Biochemist: The target is carbonic anhydrase: MSHGKFATAINCIDGRCQVPVSAWMKEHFGIDYVDRITEPGPDKVLSGGSAENIESIKRKVMVSVNAHKSRVIAIAAHHDCAGNPVSMEDHWEQLRKCVVIVKSWKLPVKVVGLWVNEEWNVEVVDA

The starting nanobody, numbered sequentially like the target, is: QVQLVESGGGLVQAGGSLRLSCAASGSTDDIFKYGWYRQAPGKQRDFLAVIRRSGRTSYADSVKGRFTISRDNAKNTAYLQMNSLKVEDTAVYYCAAQLVFELEWDYWGQGTQVTVSS

Structure prediction before any mutation:
Amino acid sequence: MSHGKFATAINCIDGRCQVPVSAWMKEHFGIDYVDRITEPGPDKVLSGGSAENIESIKRKVMVSVNAHKSRVIAIAAHHDCAGNPVSMEDHWEQLRKCVVIVKSWKLPVKVVGLWVNEEWNVEVVDA
Amino acid sequence: QVQLVESGGGLVQAGGSLRLSCAASGSTDDIFKYGWYRQAPGKQRDFLAVIRRSGRTSYADSVKGRFTISRDNAKNTAYLQMNSLKVEDTAVYYCAAQLVFELEWDYWGQGTQVTVSS
């Protein structure tokens, strides 16, 4: 049986943003562990990718929610993302779509979009 | 659901001390952090102190060194020890709680009056 509190992050594979997102979630949600699901450019994949790729992410999220009792899913995007090289404005628009899509899965969770800025600080997109 | 009830307020002379309590009831096992705020008439509600489940604390500069936040998880109670009180500390003092998984202070007490006389 798992011990402690878990949350779920859908994060870029880019290692520069992984620690900032995990640290932010621990500090702001009061959780002990972050289950991390990675994709290159996850905001692009969730907001406009193939059904197969979206389903693969959803399946992993459901393990985190069902097995670890996560009650928060964060979708994180970041500046200077090779997997999704678009403007900050486009990243935020895609993150908003991601939040809507993940909420449509009707899991018993809070869903939040996170932006890792040029200073590598985390901003909440739709708080 | 969490309910918070403050107590320990009252009238105290400048230089004196007072200890406020915040008793939590309901779904208290998931309380991540307790905070103390205050509001003087005609002013915005000001942050004073926070204590996390880990025991780690943070303080507003205006009260650092004079106020100490603590918590007793067995009693589901947070405390604010206030020393070296000044007339400027006169306000209604509010306890707040945030649960694990939440981003906001979702639960607030009704407040307790602290009046510091010169």
């Amino acid at each position: 049986m798992s011990h402690g509190k878990f949350a779920t992050a859908i994060n870029c594979i880019d290692g520069r943003c992984q620690v900032p997102v995990s640290a932010w979630m621990k500090e702001h949600f009061g959780i002990d562990y972050v289950d991390r699901i990675t994709e290159p450019g996850p905001d692009k994949v969730l907001s406009g990718g193939s059904a197969e790729n979206i389903e693969s992410i959803k399946r992993k999220v459901m393990v985190s929610v069902n097995a670890h009792k996560s009650r928060v899913i964060a979708i994180a995007a970041h500046h200077d993302c090779a997997g999704n090289p678009v403007s900050m404005e486009d990243h935020w628009e895609q993150l908003r779509k991601c939040v809507v899509i993940v909420k449509s899965w009707k899991l018993p969770v809070k869903v939040v979009g996170l932006w890792v800025n040029e200073e590598w600080n985390v901003e909440v997109v739709d708080a | 659901q969490v309910q918070l009830v403050e107590s320990g307020g009252g009238l105290v002379q400048a230089g004196g001390s007072l200890r406020l309590s915040c008793a939590a009831s309901g779904s208290t096992d998931d309380i991540f952090k307790y905070g103390w705020y205050r509001q003087a008439p005609g002013k915005q509600r000001d942050f004073l102190a926070v204590i996390r489940r880990s025991g780690r604390t943070s303080y507003a500069d205006s009260v650092k060194g004079r106020f100490t936040i603590s918590r007793d998880n067995a009693k589901n109670t947070a405390y604010l020890q206030m020393n070296s009180l000044k007339v400027e500390d006169t306000a209604v003092y509010y306890c707040a709680a945030q649960l694990v998984f939440e981003l906001e202070w979702d639960y607030w007490g009704q407040g307790t009056q602290v009046t510091v006389s010169s």

Structural biologist: Every structure and outcome here comes from prediction, with no affinity measured.

Biochemist: The first mutant combines Q98Y and F101N in CDR3. Gln98 hydrogen-bonds to the target's His28 backbone, while Phe101 pairs backbones with its Phe29 and rests against Ile31, Arg71 and Val72. Is affinity likely to rise or fall?

Structural biologist: It is likely to fall sharply, and no reliable complex emerges. Asparagine may be too polar for that largely hydrophobic patch, or tyrosine too bulky at 98.

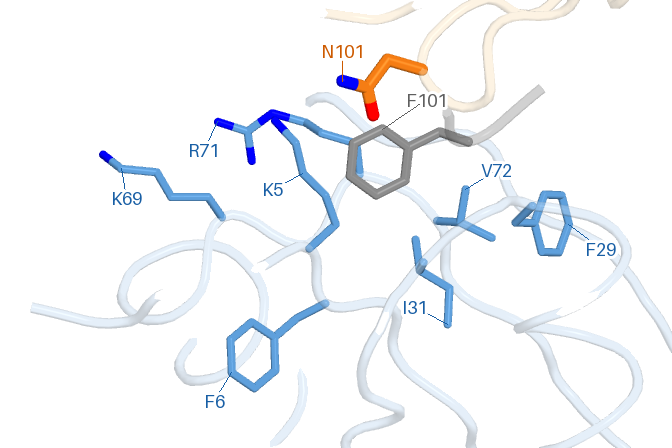
F101N, overlaid on the parent's pose near Phe29, Ile31, Arg71 and Val72, with the old side chain gray, the new one orange and target residues blue. The close-ups each come from a single predicted structure, whose polar contacts are dashed; a bond that most other predictions lack is treated as absent in the text.

Biochemist: Does S54K do anything to binding? Ser54, in CDR2, has no steady contact with the target.

Structural biologist: Not really; it is predicted to be neutral, so the parent stays. Lys54 forms a salt bridge with the target's Asp32, but the binder's Arg53 already engages that charge, perhaps leaving little to gain.

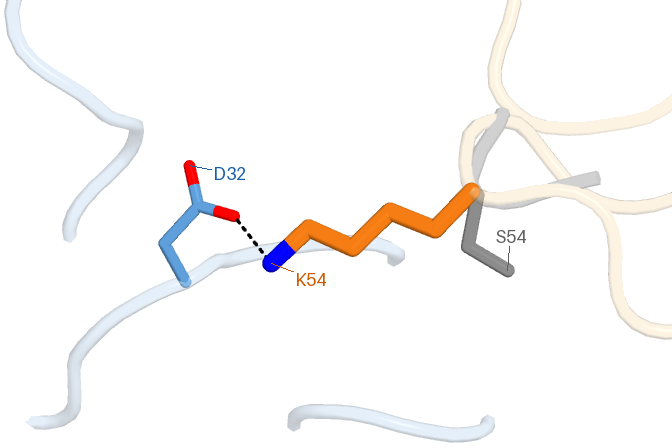
S54K beside the target's Asp32.

Biochemist: Phe32, in CDR1, lies against the target's Glu27, Phe29 and Gly30. Is F32T deleterious?

Structural biologist: Yes, severely so in the prediction, which cannot place the binder with confidence. Threonine is probably too small to cover the end of the target's helix as a flat ring does.

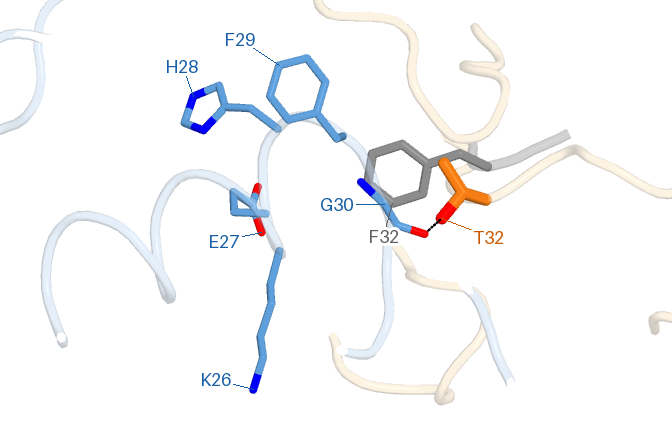
F32T near target residues Glu27, Phe29 and Gly30.

Biochemist: Should F101V bind worse than the parent? It replaces the ring that meets the target's Ile31, Arg71 and Val72.

Structural biologist: No, it should bind about the same, and the parent is retained. Val101 keeps the backbone bond to Phe29, touches Phe29, Arg71 and Val72, and hydrogen-bonds through its backbone to Lys110. Elsewhere, the binder's Gln98 loses its bond, while Asp30 reaches the target's Arg71 and Arg53 its Lys5. These adjustments may compensate for the missing ring.

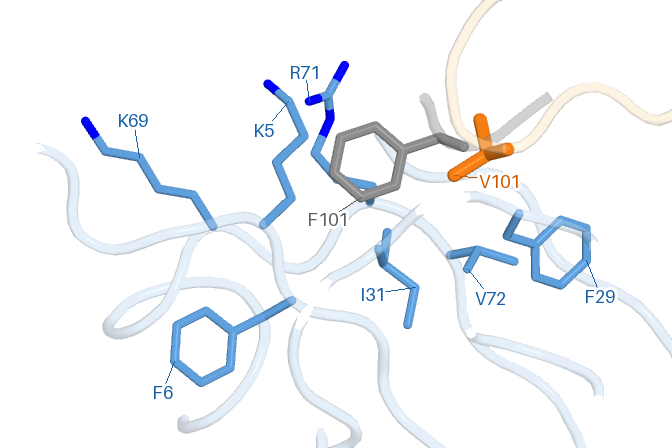
F101V among target residues Phe29, Ile31, Arg71 and Val72.

Biochemist: Is F32S with L103V tolerated? Phe32 covers the target's Glu27, Phe29 and Gly30, and Leu103 in CDR3 nestles against its Trp24, His28 and Phe29.

Structural biologist: No, much of the predicted affinity is lost, and the docking becomes uncertain. Both substitutions remove hydrophobic surface, though this mutant cannot apportion the damage.

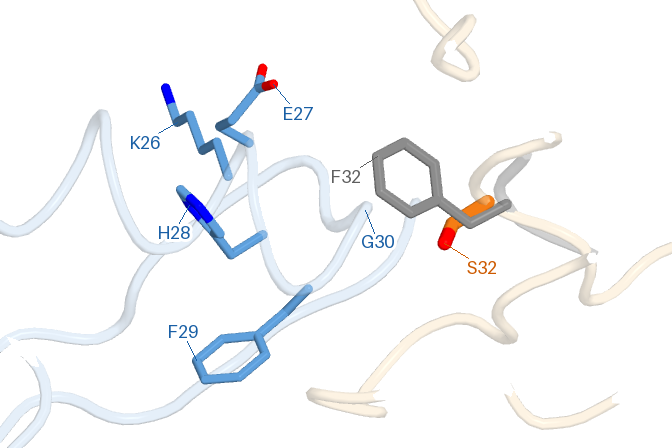
F32S near target residues Glu27, Phe29 and Gly30.

Biochemist: How would you characterise R53M? Arg53, in CDR2, hydrogen-bonds to the target's Gly30 backbone and pairs with its Asp32.

Structural biologist: Predicted binding is impaired, with no dependable arrangement of the chains. Methionine offers length without charge or hydrogen-bond donors, presumably leaving Asp32 without a partner.

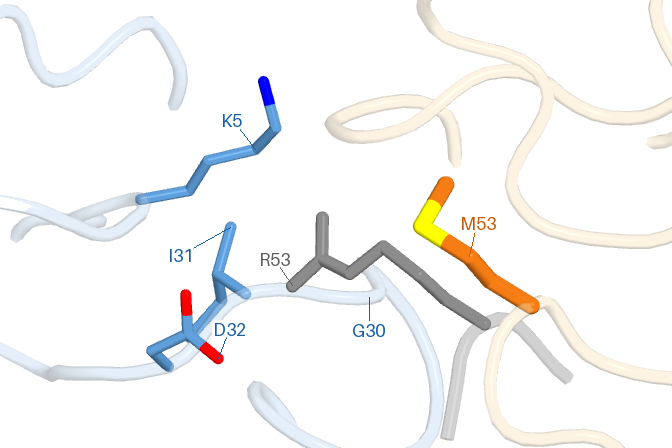
R53M near the target's Gly30 and Asp32.

Biochemist: Do D30E and F101L together gain or lose affinity? Asp30, in CDR1, forms a salt bridge with the target's Lys5, and Phe101 contacts its Phe29, Ile31, Arg71 and Val72.

Structural biologist: They likely lose a great deal, and no trustworthy complex appears. Both look conservative, and valine is tolerated at 101, so the cause is unclear.

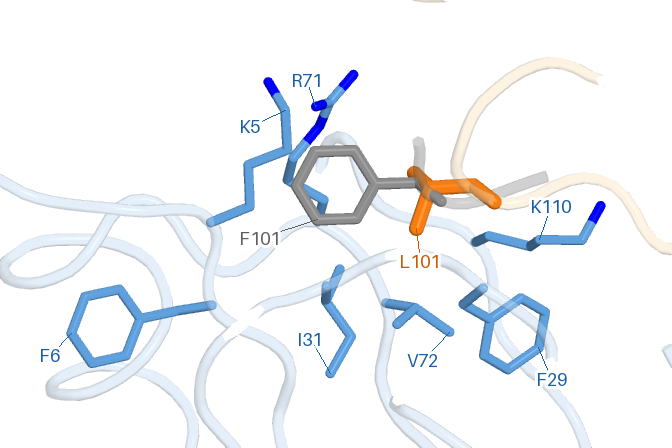
F101L among target residues Phe29, Ile31, Arg71 and Val72.

Biochemist: Does F32Y affect binding? It adds a hydroxyl to the ring lying over the target's Glu27, Phe29 and Gly30.

Structural biologist: Yes, it is predicted to strengthen it, and this becomes the parent. Tyr32 keeps those contacts and hydrogen-bonds to the Glu27 backbone. Carbonyls at the end of a helix often lack partners, which may explain why a donor helps.

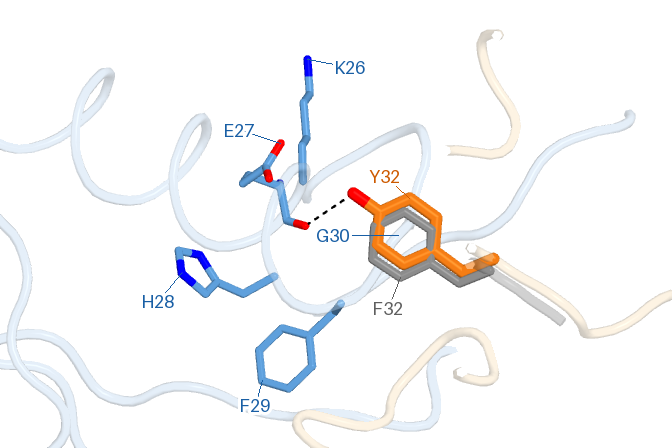
F32Y beside target residues Glu27, Phe29 and Gly30.

Biochemist: Is R52S with D106S deleterious? Arg52, in CDR2, makes a salt bridge with the target's Glu27, while Asp106, in CDR3, has no lasting contact.

Structural biologist: Yes, the pair is predicted to be deleterious. Neither serine engages the target steadily. The lost salt bridge is the natural suspect, although it isn't isolated here.

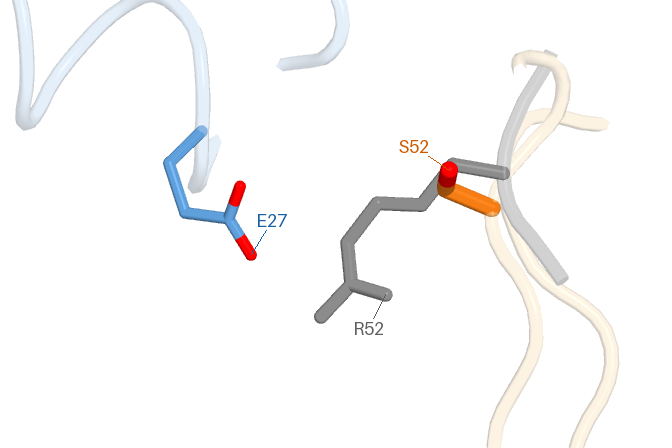
R52S beside the target's Glu27.

Biochemist: Should S54K with D106S bind worse than the parent? Neither Ser54 nor Asp106 holds on to the target.

Structural biologist: No, it should bind better, and both substitutions are carried forward. Lys54 pairs with the target's Asp32, while Ser106 makes no steady contact. S54K alone was neutral in the earlier parent, so the gain may depend on D106S or on having Tyr32; the contacts don't settle it.

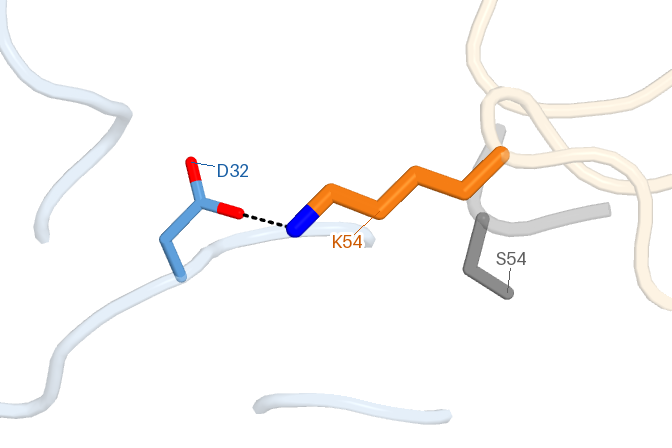
S54K beside the target's Asp32.

Biochemist: Is R52S tolerated alongside S106A? Arg52 still pairs with the target's Glu27, and Ser106 has no regular partner.

Structural biologist: No, predicted affinity drops steeply. Neither new residue holds a contact. The binder's Lys33 picks up Glu27, but its Asp30 lets go of the target's Lys5. Both mutants lacking Arg52 fare worse, suggesting its salt bridge is hard to replace.

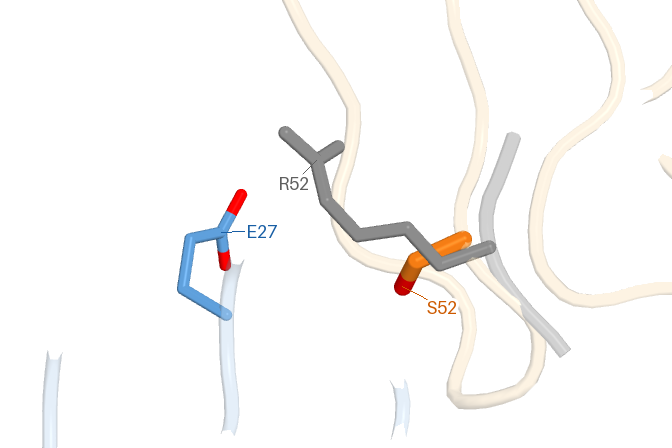
R52S near the target's Glu27.

Biochemist: What is the outcome of R53K? Arg53 engages the target's Gly30 backbone and Asp32.

Structural biologist: Predicted binding is essentially unchanged, so the parent stands. Yet Lys53 makes no steady contact. Perhaps retaining the positive charge is enough, or Lys54 now satisfies Asp32, help that the methionine mutant lacked.

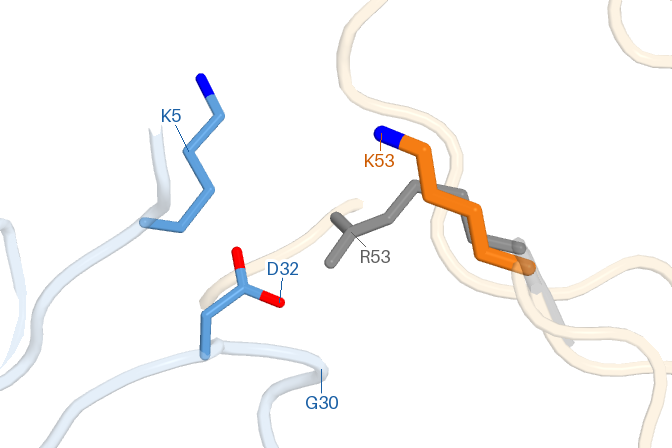
R53K near the target's Gly30 and Asp32.

Biochemist: Would Q98N with L99H gain or lose affinity? In CDR3, Gln98 bonds to the target's His28 backbone and Leu99 only grazes its Phe29.

Structural biologist: It would likely lose affinity. Neither replacement keeps a stable contact. The shorter asparagine may fall short of His28, but F101V lost that bond at no evident cost, so histidine could also matter.

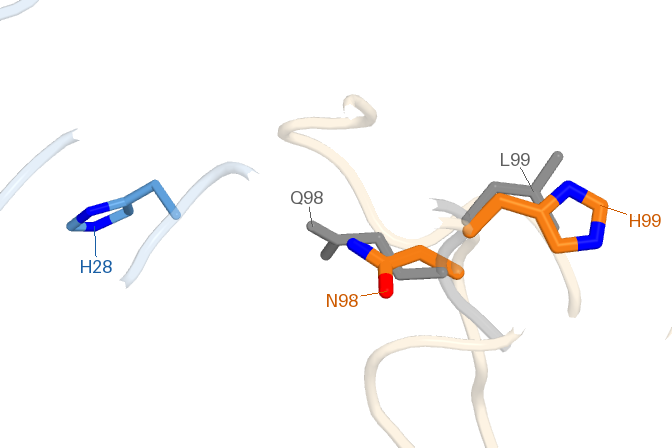
Q98N and L99H near the target's His28.

Biochemist: Does V100F with F101Y change binding? Val100, in CDR3, touches the target's Lys5, and Phe101 meets its Phe29, Ile31, Arg71 and Val72.

Structural biologist: Yes, the pair is predicted to strengthen it and becomes the parent. Phe100 spans Lys5 and Gly30. Tyr101 preserves the earlier contacts, adds Lys5 and hydrogen-bonds to the target's Phe6 backbone, although the binder's Asp30 loses its salt bridge. Broader packing and the new bond plausibly outweigh that, but neither substitution can be credited alone.

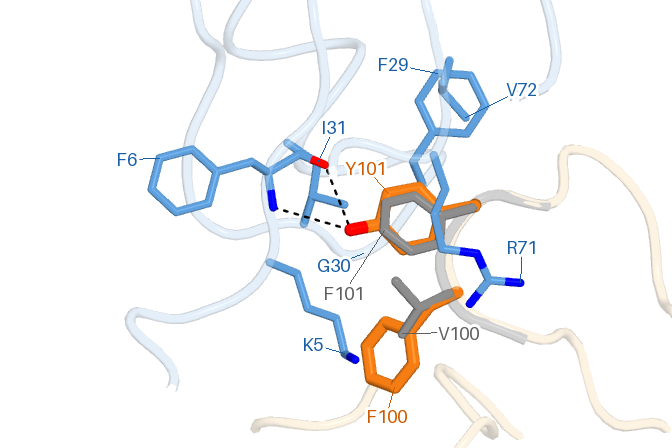
V100F and F101Y among target residues Lys5, Phe6, Gly30, Ile31, Arg71 and Val72.

Biochemist: Is F100K deleterious? Phe100 leans on the target's Lys5 and Gly30.

Structural biologist: Yes, the predicted loss is large, and the binder finds no convincing position. Lysine probably brings a repulsive charge next to Lys5, whose hydrocarbon stem can accommodate valine or phenylalanine.

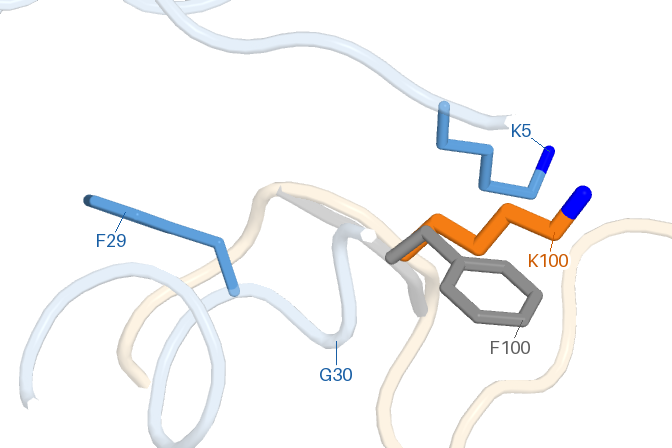
F100K, overlaid on the parent's pose, near the target's Lys5, Phe29 and Gly30.

Biochemist: Should Y32L bind worse than the parent? Tyr32 covers the target's Glu27, Phe29 and Gly30 and bonds to the Glu27 backbone.

Structural biologist: Yes, it is expected to bind worse. Leu32 touches only Gly30. The binder's Arg52 takes up a bond to the Glu27 backbone and Leu103 reaches the target's His28, but Gln98 loses its bond. Hydrophobicity alone apparently cannot replace a broad ring here.

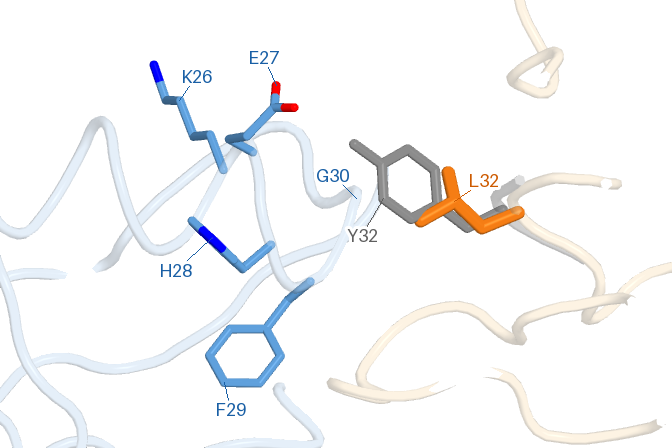
Y32L near target residues Glu27, Phe29 and Gly30.

Biochemist: Is L103V tolerated on its own? In this parent, Leu103 sits against the target's Trp24, Phe29 and Val124.

Structural biologist: No, predicted affinity falls dramatically. Val103 retains only Phe29, so the shorter side chain seems unable to reach across this hydrophobic patch.

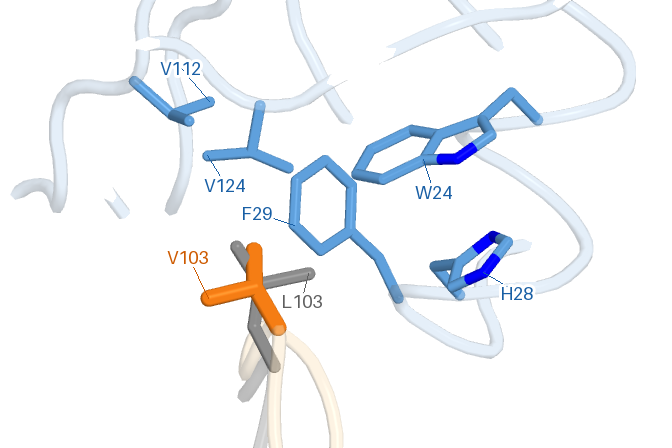
L103V near target residues Trp24, Phe29 and Val124.

Biochemist: How would you characterise F100L with Y101L? Phe100 contacts the target's Lys5 and Gly30. Tyr101 touches its Lys5, Ile31, Arg71 and Val72 and bonds to the Phe6 and Phe29 backbones.

Structural biologist: Predicted binding is badly impaired. Leu100 keeps the same neighbours. Leu101 makes the contacts that valine did, losing Lys5, Ile31 and the Phe6 bond, and Gln98 releases His28. The rings probably fit more fully, though their contributions aren't separated.

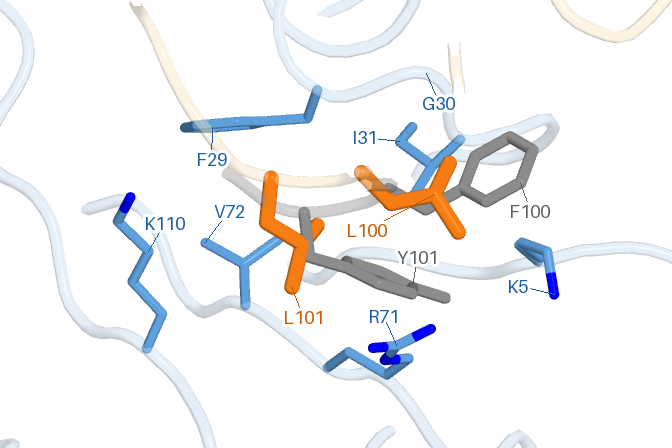
F100L and Y101L among target residues Lys5, Phe29, Gly30, Ile31, Arg71 and Val72.

Biochemist: Which design is best overall?

Structural biologist: The one carrying F32Y, S54K, V100F, F101Y and D106S. It is predicted to bind far better than the start, with moderate confidence in its interface: QVQLVESGGGLVQAGGSLRLSCAASGSTDDIYKYGWYRQAPGKQRDFLAVIRRKGRTSYADSVKGRFTISRDNAKNTAYLQMNSLKVEDTAVYYCAAQLFYELEWSYWGQGTQVTVSS

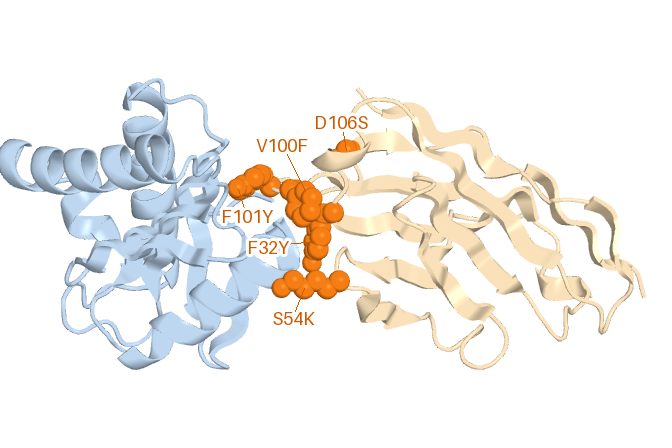
The final complex, with the target pale blue, the binder pale orange and side chains differing from the start as orange spheres.

Biochemist: What does this target want from a binder?

Structural biologist: The predictions favor aromatic and hydrophobic side chains around the end of the target's helix, at Phe29 and Gly30. Binder position 32 prefers tyrosine, which both covers the surface and bonds to the backbone. Phe100 and Tyr101 do well together, extending toward the target's Lys5 and Phe6, and position 103 needs leucine's reach to Trp24 and Val124.

Around that core, they favor positive charges facing the target's acids: Arg52 and Arg56 toward Glu27, and arginine or lysine at 53, with Lys54, near Asp32. The binder's Glu102 pairs with the target's Lys110 and Gln98 bonds to its His28, though neither is tested alone, nor is Arg56.

They argue against nonaromatic residues at 32, valine at 103, lysine at 100, leucines at both 100 and 101, and removing the charge at 52 or 53.